Shaping a minibinder to an ANTAR domain-containing protein

The binder covers a mostly helical surface on its target, an ANTAR domain-containing protein from Actinomycetes. Valines, alanines and a phenylalanine make much of this surface nonpolar, with polar and acidic residues alongside. The binder has 66 residues, arranged in two helices.

Target sequence: MESTFEAVRAEALFASTLQMSQSPADADVRAAVTMTLRGIGVQGCVARVATEFGDHPETASPRMHWALRMIHHAYAESCTPEVFNAPRAALA

Starting binder: MEEEEEEEEEEEEEEEEEKDYYRNKMKLIKKALKRMEKKGADSDSIEWVKKWIKTSEKVFHLLVNS

Predicted starting complex, target first:
Amino acid sequence: MESTFEAVRAEALFASTLQMSQSPADADVRAAVTMTLRGIGVQGCVARVATEFGDHPETASPRMHWALRMIHHAYAESCTPEVFNAPRAALA
Amino acid sequence: MEEEEEEEEEEEEEEEEEKDYYRNKMKLIKKALKRMEKKGADSDSIEWVKKWIKTSEKVFHLLVNS
């Protein structure tokens, strides 16, 4: 079961401008999450994810799997906390 | 009294924004799922979106109870 923080971060990475082919480093992934959340907010990220799944599920599915894997890697080990109020914490 | 009114107004606006966020999120995700089902999207994508809905409802319920 993925954590709430993991889901919000994956949605933000999904909505970002990073490309799967770039093989981004962990620092690049974390920066993209922060910049995207600052730019369009959690609501904007969700809207982009929903649109892509509705329009292009074949493309959206592998991108979301990629995003979850990258978030797992970039926030690994120290990112399995018991955290509540994820929307507010994700924006911090 | 005026300070108390201002704080209540801001709290109500923040609660309205959070409710609107979850309401919109659930609406958008469920709409996307229906479109995917109509198109005959692959089962992995459909399963993921169904889980996404379930997880989002759980988070919303926790926020309401906190």

All structures here are predicted, and every change in binding is computed from them rather than measured.

The first step makes the binder mutations Y22F/N24Q/S45P. In the first helix, Y22 has no steady contact and N24 grazes target Q43; in the second, S45 grazes target P57 and S61. Is predicted binding tighter, looser or the same? About the same, so the starting design stays. P45 rests against target F53, P57 and S61, the binder shifts, and its D44 hydrogen-bonds to target S61, yet these added contacts bring no net gain.

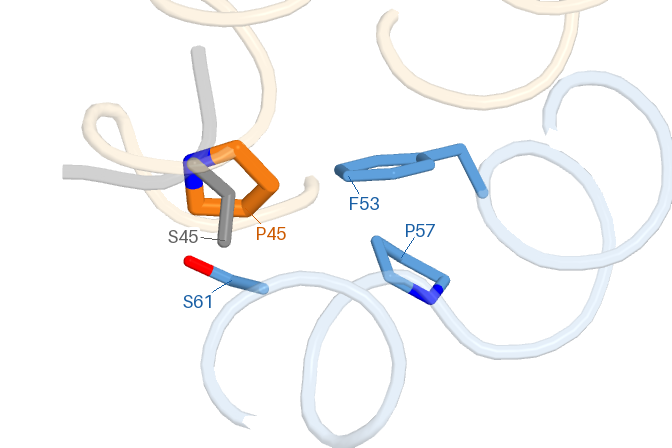
S45P beside target F53, P57 and S61, with the old side chain gray, the new one orange and target residues blue. These views use one predicted model apiece and draw its polar contacts as dashes; the text goes by what most predictions agree on, which may be fewer bonds.

Binder A32, in the first helix, sits against target A50. Is it true that A32Y would impair recognition? True, predicted recognition is far worse, and the mutation is dropped. The binder can no longer be placed with confidence. A likely reason is that the helices approach too closely here to admit a tyrosine ring.

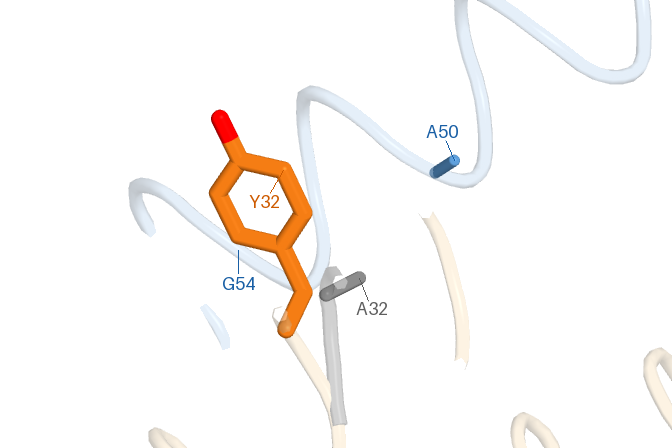
A32Y near target A50 and G54, with the variant laid onto the earlier design's pose.

Binder L28 touches target A47, while A41, in the binder's connecting loop, touches target P57. Is L28I/A41L likely to strengthen binding? No, it is predicted to weaken it, and neither mutation is kept. No reliable arrangement emerges. Isoleucine's branching near the backbone or leucine's extra bulk could spoil the fit, but this step cannot separate them.

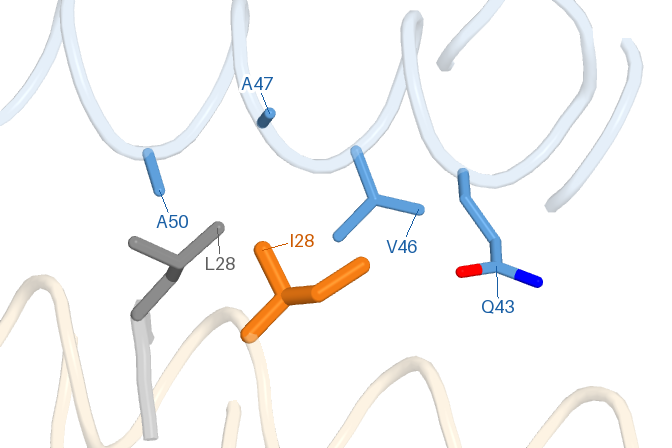
L28I beside target Q43, V46, A47 and A50.

Y21, in the binder's first helix, lies against target V42 and Q43. Will Y21A let the binder engage more strongly? No, about as strongly in the prediction, so tyrosine stays. The binder shifts, and A21 meets target Q43 through packing and a backbone hydrogen bond, which may offset the missing ring.

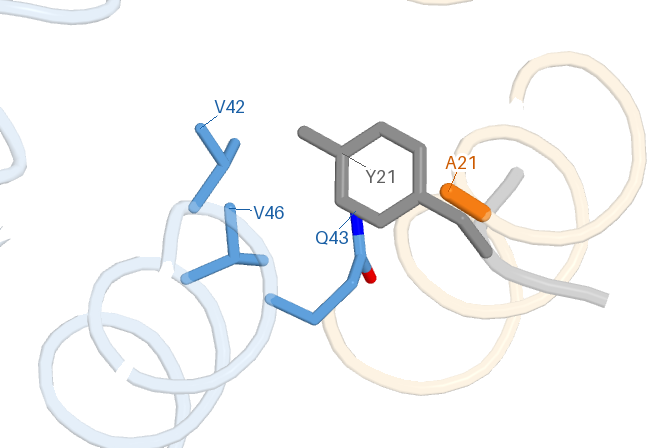
Y21A beside target V42, Q43 and V46.

Binder L63, near the end of the second helix, has no lasting contact with the target. What is the verdict on L63F: tighter, looser or the same? Modelled binding is about the same, and the mutation is left behind. Phenylalanine finds no steady partner either, presumably because this position lies outside the interface.

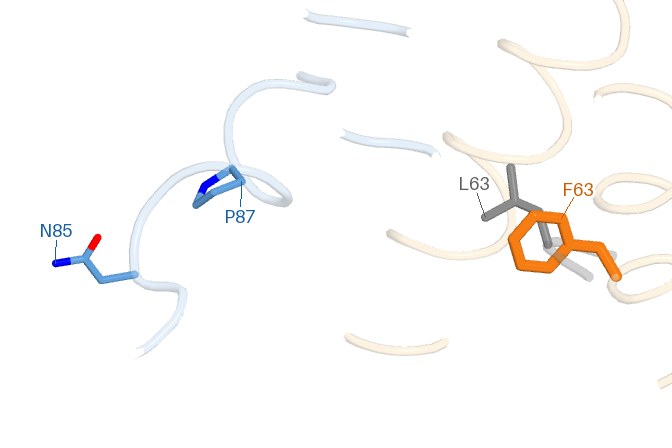
L63F with target N85 and P87.

T55, also in the binder's second helix, likewise lacks a steady contact. Would T55R impair recognition? No, predicted recognition improves, making this the best design so far. R55 only brushes target E2, though their opposite charges may help. Elsewhere, binder E18 gains packing and a hydrogen bond with target T4, binder Y21 also reaches T4, and binder W52 loses its hydrogen bond to target E11. Part of the benefit may therefore be indirect.

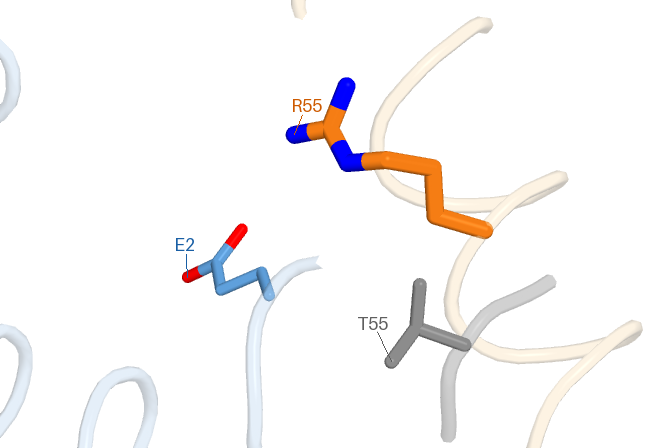
T55R with target E2.

Binder Y21 now touches target T4, V8, E11, V42 and V46 and hydrogen-bonds to E11, while binder E14 has no steady partner. Is E14D/Y21L likely to strengthen binding? No, the prediction is weaker, and the pair is discarded. D14 remains unengaged, and L21 touches only target Q43. Binder E18 and Y22 lose their hydrogen bonds to target T4, although binder S45 and W52 gain bonds elsewhere. Losing tyrosine's reach and hydroxyl is the likelier cause, though it is not isolated here.

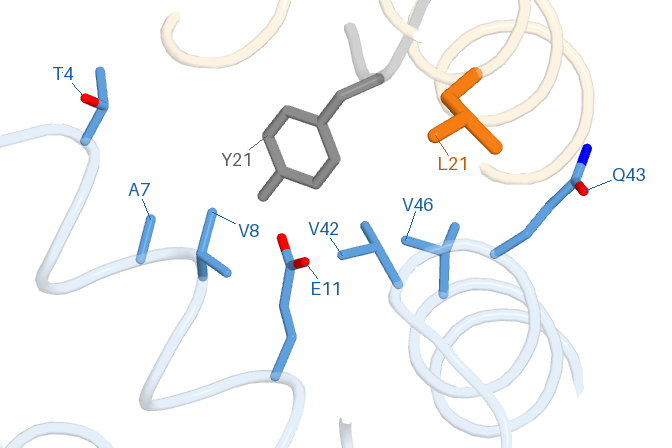
Y21L among target T4, V8, E11, V42, Q43 and V46.

Binder M36, late in the first helix, nestles against target F53 and P57. Will M36W make the binder engage more strongly? No, far less strongly by the prediction, so methionine stays. The variant has no dependable placement. A flexible methionine can plausibly follow the contours of these two rings where a broad, rigid tryptophan cannot.

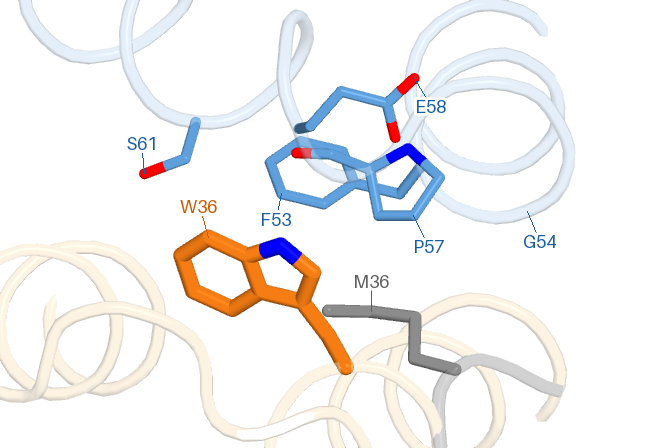
M36W near target F53, G54 and P57.

Binder D20 skims target Q43, and binder A32 still faces target A50. Does D20F/A32V give tighter, looser or unchanged binding? Predicted binding is much looser, and both mutations are dropped. The complex is too uncertain to show contacts. Together with A32Y, this suggests that even valine crowds position 32, although D20F may contribute.

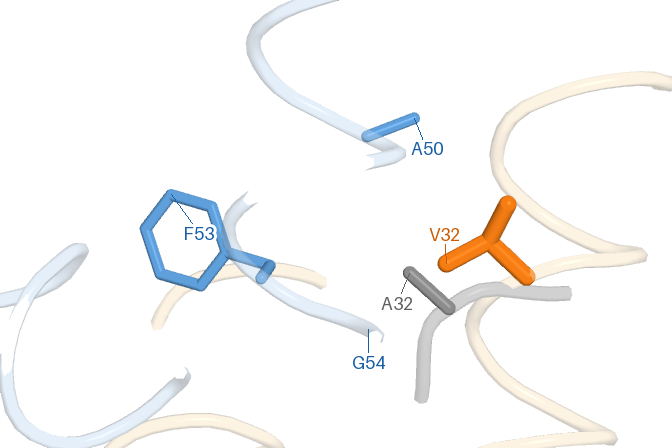
A32V near target A50, F53 and G54.

Y21D replaces the binder ring that spans target T4, V8, E11, V42 and V46. Is it true that this impairs recognition? True, computed recognition is worse, and Y21 is retained. D21 touches only target Q43, and binder E18 and Y22 lose contacts with target T4, though binder W52 regains its bond to target E11. Aspartate is probably too short and polar to cover the valines, and its charge may repel E11. Unlike in the starting design, the tyrosine now seems to matter.

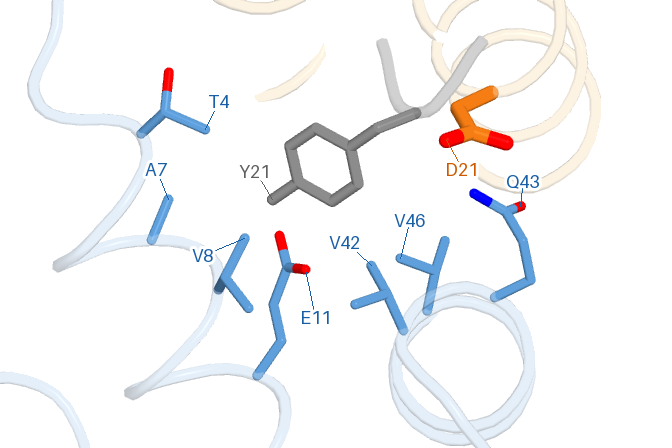
Y21D among target T4, V8, E11, V42, Q43 and V46.

Binder Y22 packs against and hydrogen-bonds to target T4, A32 meets target A50, and K39 bonds to the backbone of target G54 and D55. Is Y22Q/A32Y/K39M likely to strengthen binding? No, it is expected to weaken it greatly, and none is kept. No trustworthy pose results. A32Y was very damaging alone and may be explanation enough, though methionine also cannot supply lysine's hydrogen bonds.

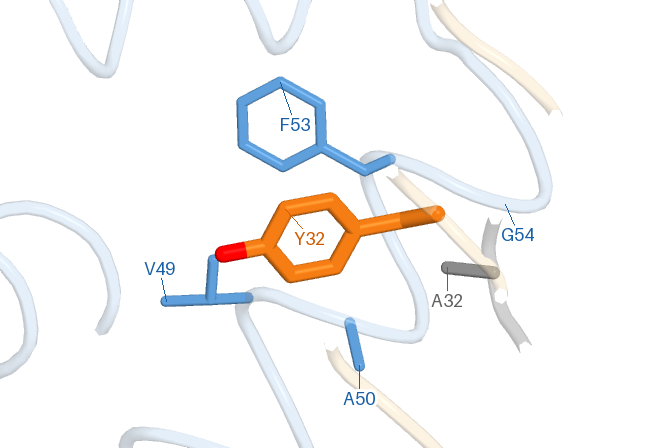
A32Y near target V49, A50, F53 and G54.

Binder I29 touches target A50, R35 lies on target G54 and forms a salt bridge with D55, and S45 grazes target P57 and S61. Will I29F/R35K/S45P let the binder engage more strongly? Yes, in the prediction, and all three enter the best design so far. F29 covers target V49 and A50, K35 preserves arginine's contacts, and P45 meets target F53, P57 and S61. Binder D44 bonds to target S61, W48 trades target F53 for L68, and W52 leaves target V49. The phenyl ring plausibly covers the nonpolar surface better, but this step cannot assign the credit.

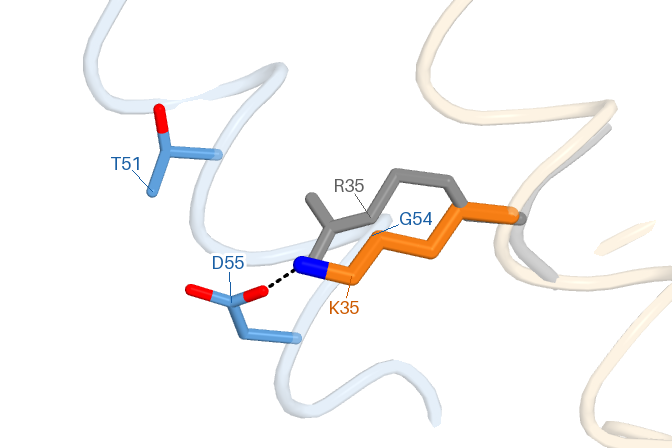
R35K beside target T51, G54 and D55.

Binder Y22 and N24 now pack against and hydrogen-bond to target T4 and Q43, respectively. Is binding with Y22L/N24F tighter, looser or the same? Tighter, as modelled, and the pair is carried forward. L22 has no steady contact, while F24 lies across target Q43 and V46. Binder K25 gains contact with target E11, binder W52 touches target A7 and bonds to E11, and binder D44 loses its bond to target S61. Added packing may outweigh the lost hydrogen bonds, though neither mutation is tested alone.

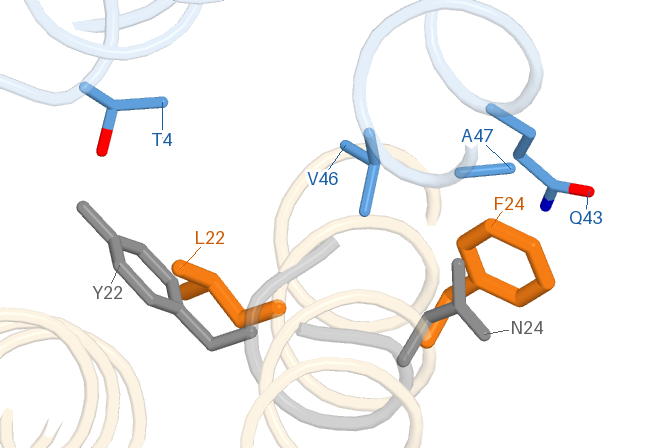
N24F and Y22L with target T4, Q43, V46 and A47.

F29I restores the binder's original isoleucine in place of the ring on target V49 and A50. Would this impair recognition? Yes, predicted recognition falls sharply, so F29 stays. I29 makes no steady contact, binder E18 and Y21 lose contacts with target T4, and binder K25 loses packing on target E11. Gains at binder D44 and W52 do not compensate. The ring appears to seat the first helix in this design, although earlier designs managed with isoleucine.

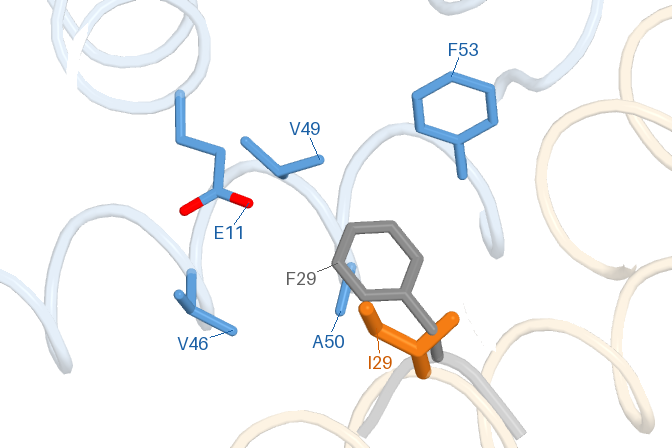
F29I near target E11, V46, V49, A50 and F53.

M1, at the binder's tip, has no steady partner, while Y21 still reaches from target T4 and E11 across to V46. Is M1P/Y21D likely to strengthen binding? No, predicted binding is far weaker, and the pair is set aside. P1 stays unengaged, and D21 merely hydrogen-bonds to target Q43. Binder E18 lets go of target T4, and binder K25 loses packing on target E11. Y21D, already harmful alone, is the probable cause.

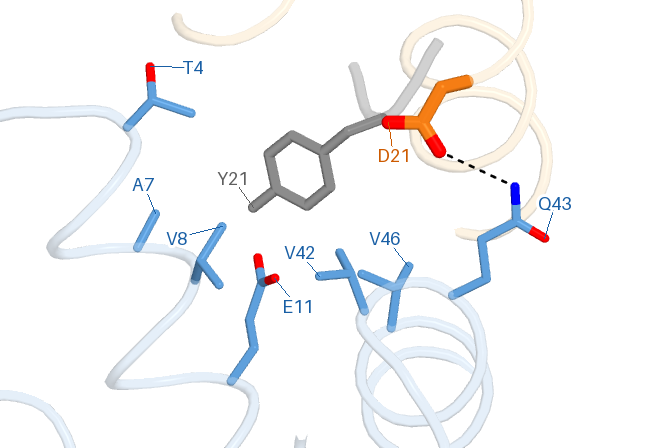
Y21D with target T4, V8, E11, V42, Q43 and V46.

Binder Y21 holds those same contacts, K34 has no steady ones, and W48, in the second helix, rests on target F53 and M64. Will Y21D/K34R/W48Y let the binder engage more strongly? No, it is predicted to engage far less strongly, and none is adopted. The binder takes a different pose, with D21 and R34 unengaged and Y48 touching target M64 and bonding to E11. Because Y21D is present, the loss cannot be pinned on W48Y.

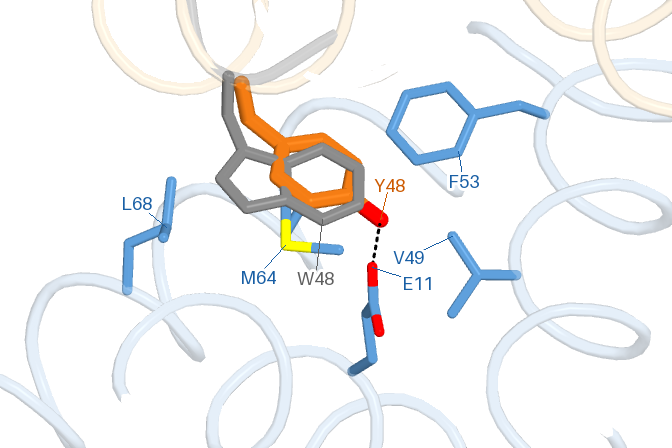
W48Y near target E11, F53 and M64, with the old binder laid onto the new pose.

The best design overall carries Y22L/N24F/I29F/R35K/S45P/T55R. Its predicted binding is far better than that of the starting design, and its interface is modelled with confidence.

Final binder: MEEEEEEEEEEEEEEEEEKDYLRFKMKLFKKALKKMEKKGADSDPIEWVKKWIKRSEKVFHLLVNS

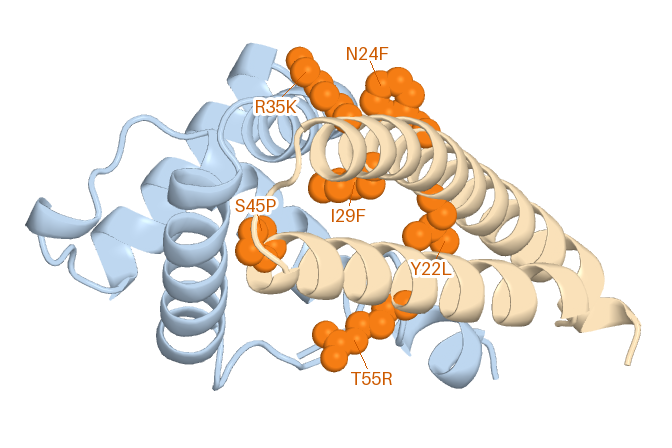
The whole final complex, with the target pale blue, the binder pale orange and side chains that differ from the start as orange spheres.

The predictions favor a binder that lays aromatic rings over this target's small nonpolar residues. The best evidence is for binder Y21, which spans target T4, V8, V42 and V46 while bonding to E11, and binder F29, on target V49 and A50. Binder F24, favored together with L22, extends that cover. Close approaches appear to need a small alanine at binder position 32 and a flexible methionine at 36. Binder L28, A41, P45, W48, V49 and W52 complete the packing, though their separate contributions are untested.

Around this core, the favored design answers acidic residues with positive ones: binder K25, K35 and R55 form salt bridges with target E11, D55 and E2, respectively. Binder K39 hydrogen-bonds to the target backbone, and binder E18 to target T4. The predictions argue against added bulk at binder positions 32 and 36, and against giving up the rings at 21 and 29 once they are seated.